# Tuning a nanobody against a Devosia XRE family regulator

The target, an XRE family transcriptional regulator from Devosia: MTLPIDPARRSPKGDHNRRIALGLELEQFAVEAGVELEALRQYELTSPDQDFDLAVADRVGRALERLEAHPPPSQRVVT

The starting nanobody (VHH): QVQLVESGGGSVQPGESLRLSCQASGRGSNLNLMAWYRQAPGKQRELVARIAIGGYTNYGDSAWGRFTISRDNTRNTVYLQMTSLNVEDTAVYYCNGIGVDPSNYDDLSEYWGRGTQVTVSS

Predicted structure:
């Protein structure tokens, strides 16, 4: 049985690490998660003892689970 | 805890192909993301390609259209197939790996191989 994960219990650092492990750039992940790029950037920069936007956290968490199960097509990394 | 060992480097002529391999071993060697970087003399290290355990790949500008990254998860090995090589591809190629602990996602580990030399000269 899968229960919804409480967004307030998410770790921005842990979620950042999961994005890194997926090999997804910030801009691409923002599109996949349906969040504005700057909102995602601020979420990932959240210090461990700071509050964070729960709507962003929820969308990030849902995107991570989806993409870990079904990765997107391969892409060119623009430098 | 994880060791990355590259192989397949060598000397080739322009236009030829070469295949690099990198095998991960040790505890936790089933890495989430594996990549190839390269560094030519006097230049900064640059991303060539990376591949996630699920098969998602990214390519740097220098590799686009000419190089293909792939991985064999049963052997914990990543490959870089290089074609249409030119002298600007001469560099030390490094294997890189990133793992996250699913019991603690705040714990990210990064590993580097010693590198393998690729030389393209006529």
């Amino acid at each position: 049985m899968t229960l919804p994960i409480d967004p307030a219990r998410r770790s921005p650092k842990g979620d950042h690490n999961r994005r890194i492990a997926l090999g997804l750039e910030l801009e691409q992940f923002a599109v996949e998660a349906g969040v504005e790029l700057e909102a995602l950037r601020q979420y990932e920069l959240t210090s461990p003892d700071q509050d964070f936007d729960l709507a962003v956290a929820d969308r990030v968490g849902r995107a991570l689970e989806r993409l870990e199960a079904h990765p997107p097509p391969s892409q060119r990394v623009v430098t | 805890q994880v060791q990355l060992v590259e192989s397949g480097g060598g000397s080739v002529q322009p236009g030829e192909s070469l295949r690099l391999s990198c095998q991960a071993s040790g505890r936790g060697s089933n890495l989430n993301l594996m990549a190839w970087y390269r560094q030519a003399p006097g230049k900064q290290r640059e991303l060539v390609a990376r591949i996630a355990i699920g098969g998602y790949t990214n390519y740097g500008d220098s590799a686009w259209g000419r190089f293909t990254i792939s991985r064999d998860n049963t052997r914990n090995t990543v490959y870089l197939q290089m074609t249409s090589l030119n002298v600007e591809d001469t560099a030390v190629y490094y294997c890189n790996g990133i793992g996250v602990d699913p019991s603690n996602y705040d714990d990210l580990s990064e590993y580097w191989g010693r590198g393998t030399q690729v030389t393209v000269s006529s």

The site had two parts. The binder's CDR3 lay against a mostly helical stretch of the target from Ser11 to Ala21, with CDR1 also touching Ala21. CDR2 met target residues Gly23 to Gln28 and a proline-rich loop around Ser74.

All structures and binding effects described here were computed, not measured. Numbering is sequential along each chain and follows no antibody scheme. Each candidate was compared with its parent sequence, the best design up to that point.

## 1. N32P + D106G

N32P + D106G was predicted to destabilize the complex strongly, and no reliable binding pose emerged. Binder Asn32 had rested on target Ala21, while Asp106 had hydrogen-bonded to target Ser11, Gly14 and Asn17. Glycine cannot replace side-chain bonds, and proline may have distorted CDR1.

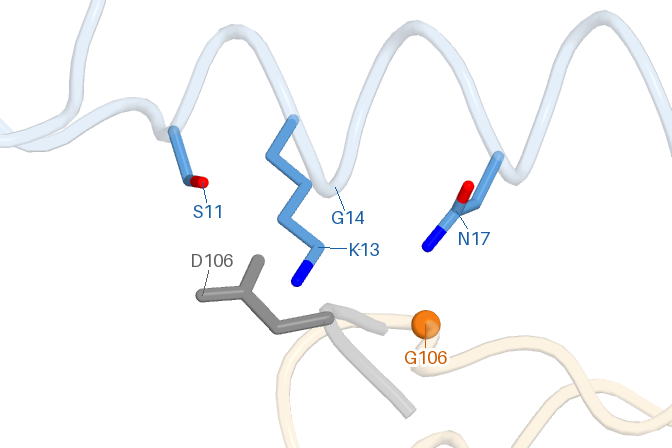
D106G overlaid on the parent's pose, with the old side chain gray, the new residue orange, and target Ser11, Lys13, Gly14 and Asn17 blue. Here and below, any dashes link polar atoms that lie close in one sampled model; only those that persist from model to model count as bonds in the text.

## 2. Y56F + N58F

The prediction for Y56F + N58F was a less stable complex. Binder Phe58 touched more of the target than asparagine had, and Phe56 kept the tyrosine's packing. Without a hydroxyl, however, it lost the hydrogen bond to target Gln28, which may have outweighed the added contact.

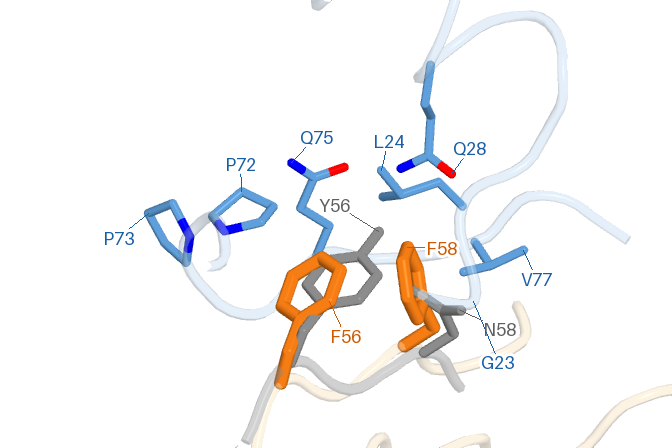
Y56F + N58F among target Gly23, Leu24, Gln28, Pro72, Pro73, Gln75 and Val77.

## 3. L33F + A52P

Together, L33F + A52P were predicted to destabilize the complex severely, leaving its geometry uncertain. Binder Leu33 had lain against target Ala21 and Gly23, and Ala52 had grazed target Ala21 and Leu22. There may have been too little room for a ring, or proline may have strained CDR2.

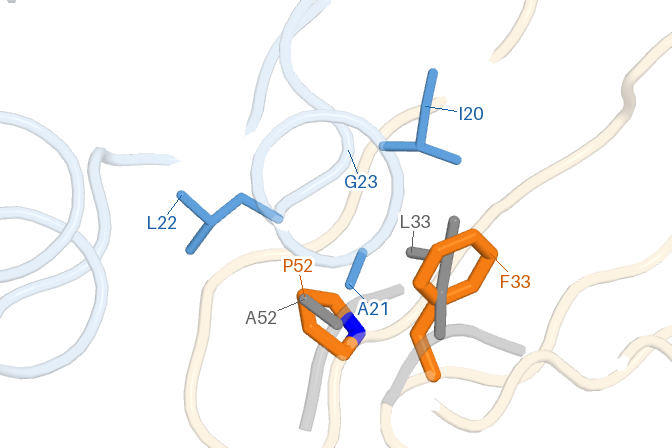
L33F + A52P beside target Ile20, Ala21, Leu22 and Gly23.

## 4. R50Y + G54S

R50Y + G54S was predicted to stabilize the complex and became the parent sequence. Binder Tyr50 gave up arginine's salt bridge to target Glu25 but kept its packing and hydrogen bond at target Gly23. Binder Ser54 settled against target Pro71, which glycine had only brushed. Either substitution could have supplied the gain, which came despite binder Tyr59 losing its backbone bonds to target Gln75 and Val77.

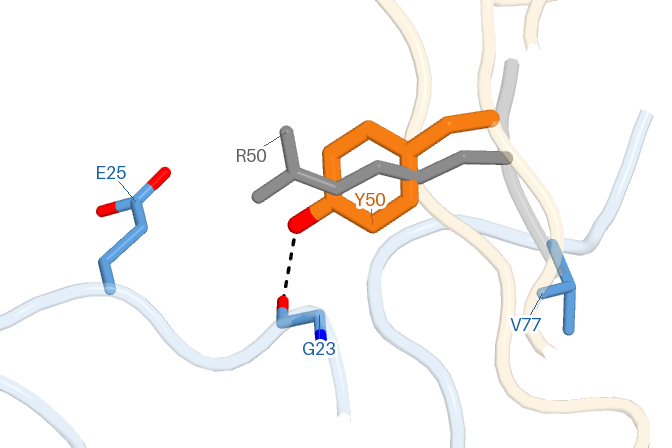
R50Y with target Gly23, Glu25 and Val77.

## 5. D106P + L108T

A large destabilization was predicted for D106P + L108T, which could not be placed with confidence. Proline has neither the carboxylate nor the backbone NH that binder Asp106 offered for hydrogen bonding. Threonine probably also covered target Asn17 and Ile20 less well than binder Leu108 had.

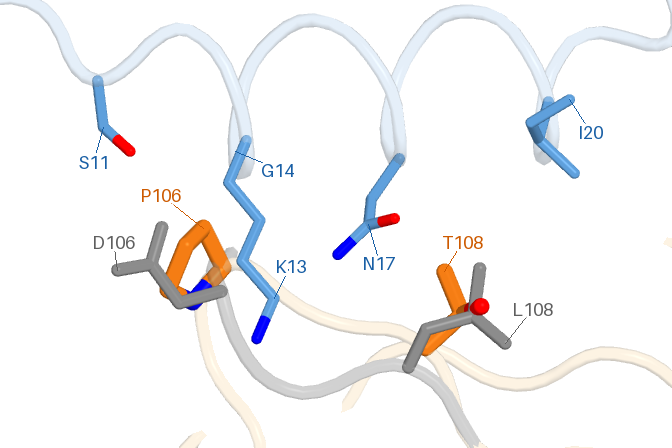
D106P + L108T overlaid on the parent's pose near target Ser11, Lys13, Gly14, Asn17 and Ile20.

## 6. Y50R + L108E

Y50R + L108E was predicted to destabilize the complex greatly, and gave no dependable pose. Arginine at binder position 50 had contacted target Gly23 in the starting design, so suspicion fell on Glu108, which put a charge where leucine had met the target's nonpolar Ile20.

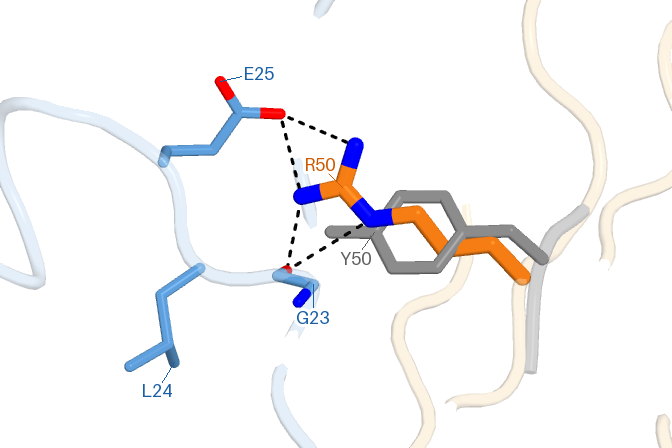
Y50R beside target Gly23, Leu24 and Glu25.

## 7. S29A + T57L

The pair S29A + T57L was predicted to stabilize the complex and was carried forward. Binder Leu57 kept a backbone hydrogen bond to target Ser74 and packed against it, although threonine's other bonds to target Ser74 and Gln75 disappeared. Binder Asn58 gained contact with target Arg76. Binder position 29 made no lasting contact either way, so Leu57 was the likelier, though unproven, contributor.

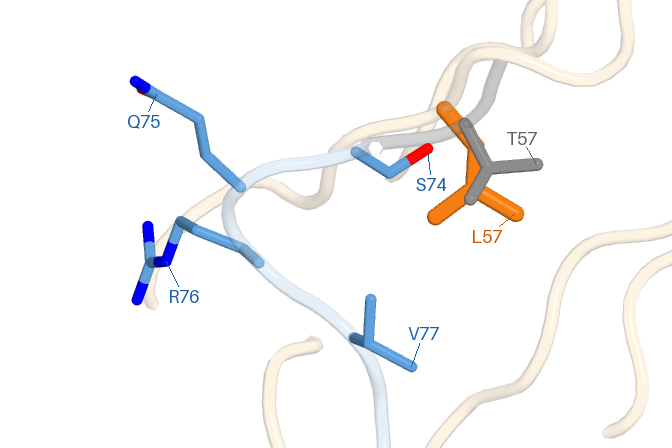
T57L along target Ser74, Gln75, Arg76 and Val77.

## 8. Y56L + N58W

With Y56L + N58W, the complex was predicted to lose stability. Binder Leu56 no longer reached target Pro73, Ser74 or Gln28, suggesting that hydrophobicity alone could not replace tyrosine. Binder Trp58 touched target Val78 instead of Arg76, and binder Asp61 lost its salt bridge to that arginine.

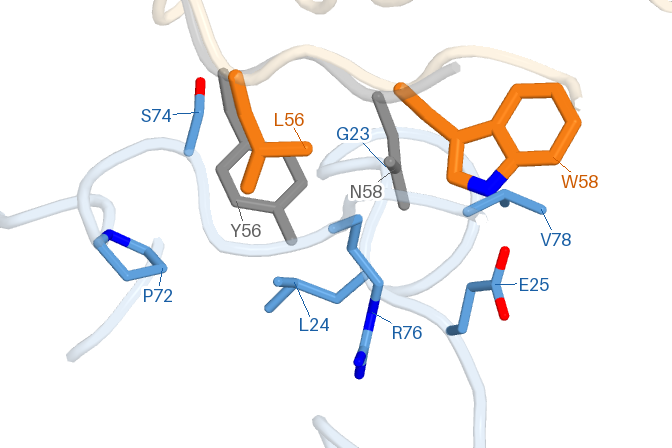
Y56L + N58W with target Gly23, Leu24, Glu25, Pro72, Ser74, Arg76 and Val78.

## 9. N32R + Y59W

N32R + Y59W was predicted to destabilize the complex sharply. Binder Asn32 had touched target Ala21, and Tyr59 had contacted target Arg76 and Val78. Both replacements were larger and may have crowded the interface, but without a trustworthy pose the cause stayed open.

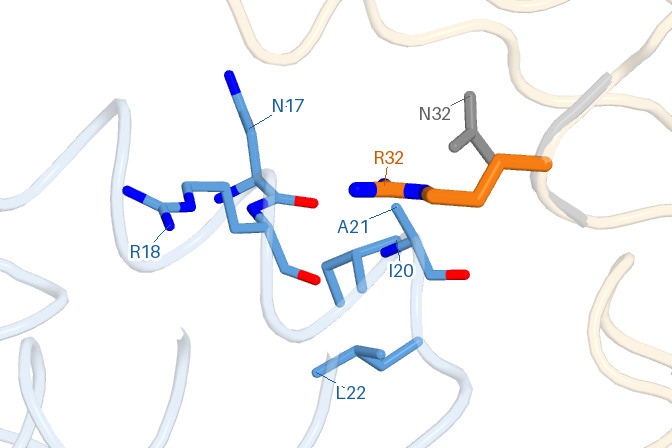
N32R overlaid on the parent's pose near target Asn17, Arg18, Ile20, Ala21 and Leu22.

## 10. S54W + D106E

Combining S54W + D106E was predicted to destabilize the complex. Binder Trp54 kept contact with target Pro71 and added Leu22. Binder Glu106 still bonded to target Ser11 and Asn17 but missed the Gly14 backbone. Either the bulky ring or the longer acid could have been responsible.

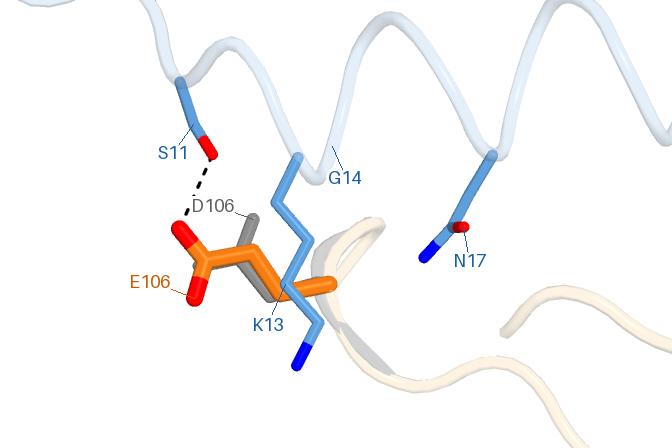
D106E facing target Ser11, Lys13, Gly14 and Asn17.

## 11. N32F + Y56S

For N32F + Y56S, the prediction was a far less stable complex with no clear pose. Serine removed the ring that binder Tyr56 had spread between target Leu24 and the proline-rich loop, a plausible cost. Binder Phe32 also added bulk where asparagine had met target Ala21.

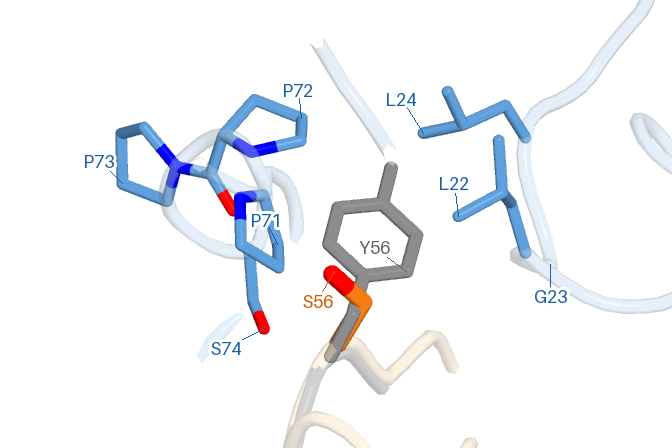
Y56S overlaid on the parent's pose between target Leu22 to Leu24 and Pro71 to Ser74.

## 12. Y50N + Y56Q

Y50N + Y56Q was predicted to destabilize the complex. In the parent sequence, binder Tyr50 had hydrogen-bonded to both target Gly23 and Glu25, whereas Asn50 held no persistent contact. Binder Gln56 merely skimmed the surface tyrosine had covered. The amides apparently lacked the reach and broad faces of the rings.

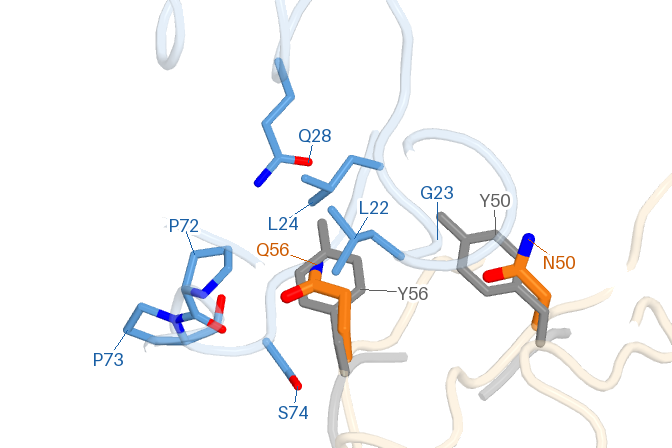
Y50N + Y56Q near target Leu22 to Leu24, Gln28 and Pro72 to Ser74.

## 13. Y59R + L108H

Strong destabilization was predicted for Y59R + L108H, and the binding pose was unresolved. Binder Tyr59 had rested on target Val78, and Leu108 on target Asn17 and Ile20. More polar replacements may have suited the valine and isoleucine poorly.

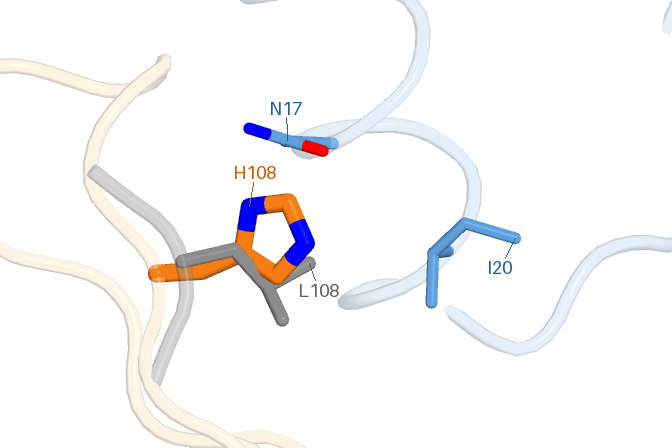
L108H overlaid on the parent's pose beside target Asn17 and Ile20.

## 14. S54H + Y105G

S54H + Y105G was predicted to destabilize the complex heavily. Binder His54 stayed against target Pro71, but Gly105 lost tyrosine's packing against target Gly14 and Arg18 and its backbone bond to Asn17. Binder Ile98, Asp106 and Tyr50 also shed contacts, so removing the ring may have loosened the interface more widely.

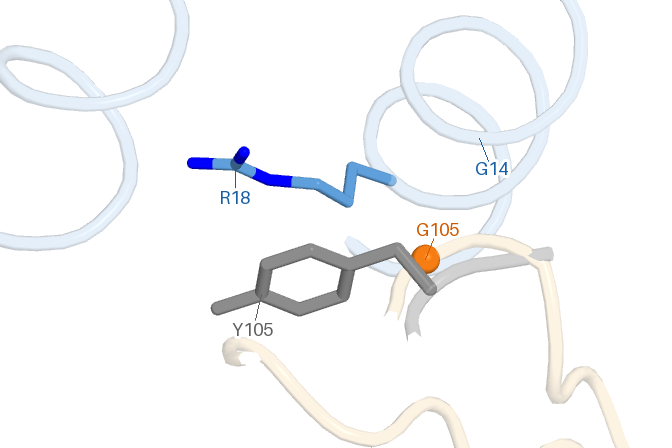
Y105G with target Gly14 and Arg18.

## 15. I53R + G99R

I53R + G99R was predicted to stabilize the complex, and both substitutions joined the parent sequence. Neither binder position touched the target consistently before or after, so the contacts did not explain the gain.

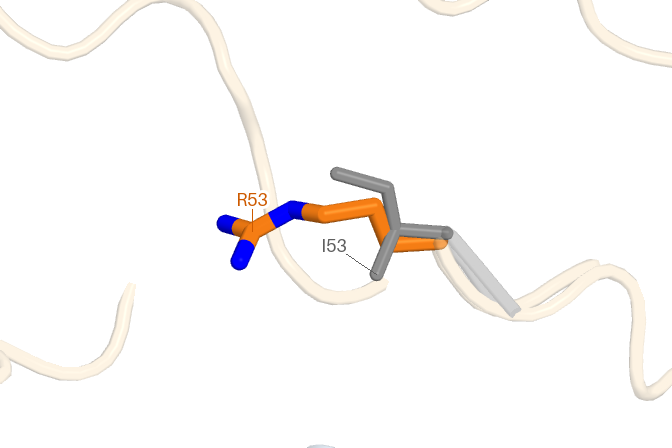
I53R, with no target residue near enough to draw.

## 16. V100L + Y105P

The candidate V100L + Y105P was predicted to destabilize the complex. Binder Leu100 extended valine's contact with target Asn17 to Arg18 and Ala21, and Pro105 kept tyrosine's partners. Binder Asp106 lost its packing against target Lys13, hinting at a shifted CDR3, but the contacts explained little else.

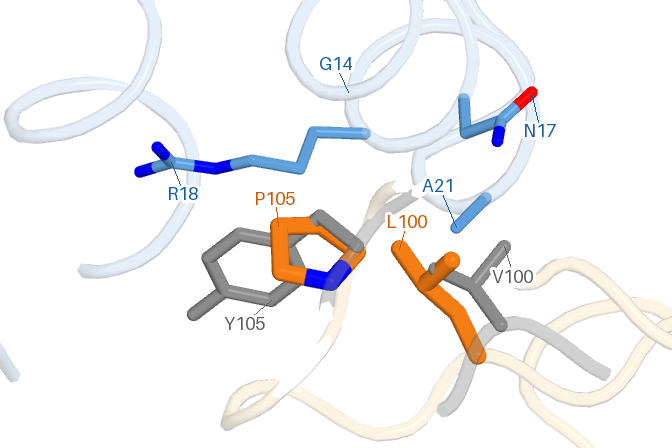
V100L + Y105P against target Gly14, Asn17, Arg18 and Ala21.

## 17. S54I + L108I

A much less stable complex was predicted for S54I + L108I. Binder Ile54 added contact with target Leu22, while nearby Tyr56 and Leu57 let go of target Pro73 and Ser74, respectively. Binder Ile108 lost target Ile20. Branching close to the backbone may have fitted poorly at either position.

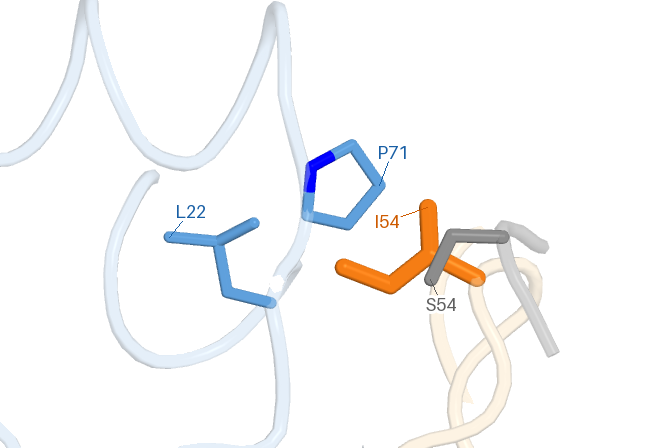
S54I beside target Leu22 and Pro71.

## 18. G55S + D106E

G55S + D106E was predicted to leave stability essentially unchanged, and the parent sequence was kept. Binder Ser55, like glycine, only grazed target Ser74. Binder Glu106 again lost the bond to target Gly14 while gaining packing against Ser11, and binder Leu108 slipped off target Ile20. Glutamate thus seemed tolerable, pointing tentatively to Trp54 as the liability in candidate 10.

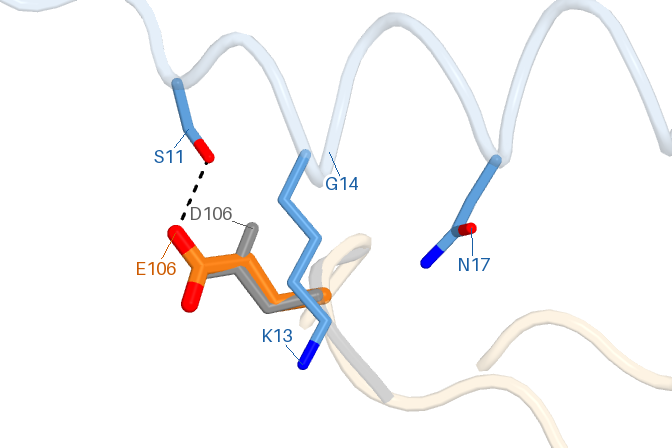
D106E among target Ser11, Lys13, Gly14 and Asn17.

## What this target wants from a binder

The best design was candidate 15: QVQLVESGGGSVQPGESLRLSCQASGRGANLNLMAWYRQAPGKQRELVAYIARSGYLNYGDSAWGRFTISRDNTRNTVYLQMTSLNVEDTAVYYCNGIRVDPSNYDDLSEYWGRGTQVTVSS

It carried S29A + R50Y + I53R + G54S + T57L + G99R and was predicted to form a far more stable complex than the starting nanobody, with a confidently modelled interface.

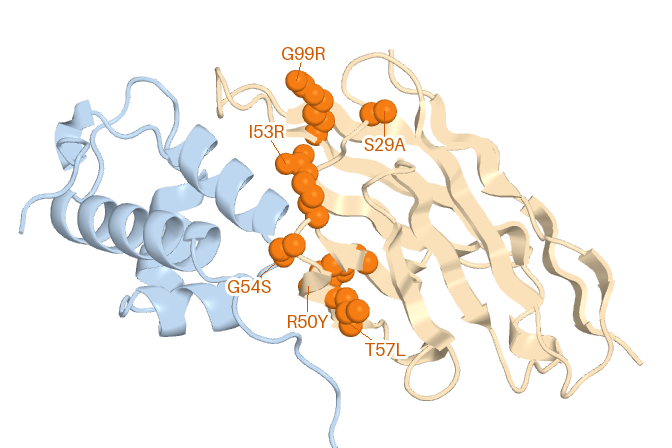
The final complex, with the target pale blue, the binder pale orange and the substituted side chains as orange spheres.

Because substitutions came in pairs, preferences at single positions remain inferences. In the binder's CDR2, the predictions favored tyrosines that both pack and hydrogen-bond: Tyr50 at target Gly23 and Glu25, and Tyr56 between target Leu24, Gln28 and the proline-rich loop. They also favored a small Ser54 against target Pro71 and a nonpolar Leu57 against target Ser74.

In the binder's CDR3, they favored aromatic Tyr105 over target Gly14 and Arg18, an acid at position 106 near target Ser11 and Lys13, and aliphatic Ile98, Val100 and Leu108 around target Asn17 and Ile20. The arginine pair at binder positions 53 and 99 was favored for no evident reason.

The predictions argued against binders that replaced Tyr56 or Leu108, enlarged positions 32 or 54, removed the acid at 106, or put proline into the contacting loops. Extra contacts alone were a poor guide to predicted stability.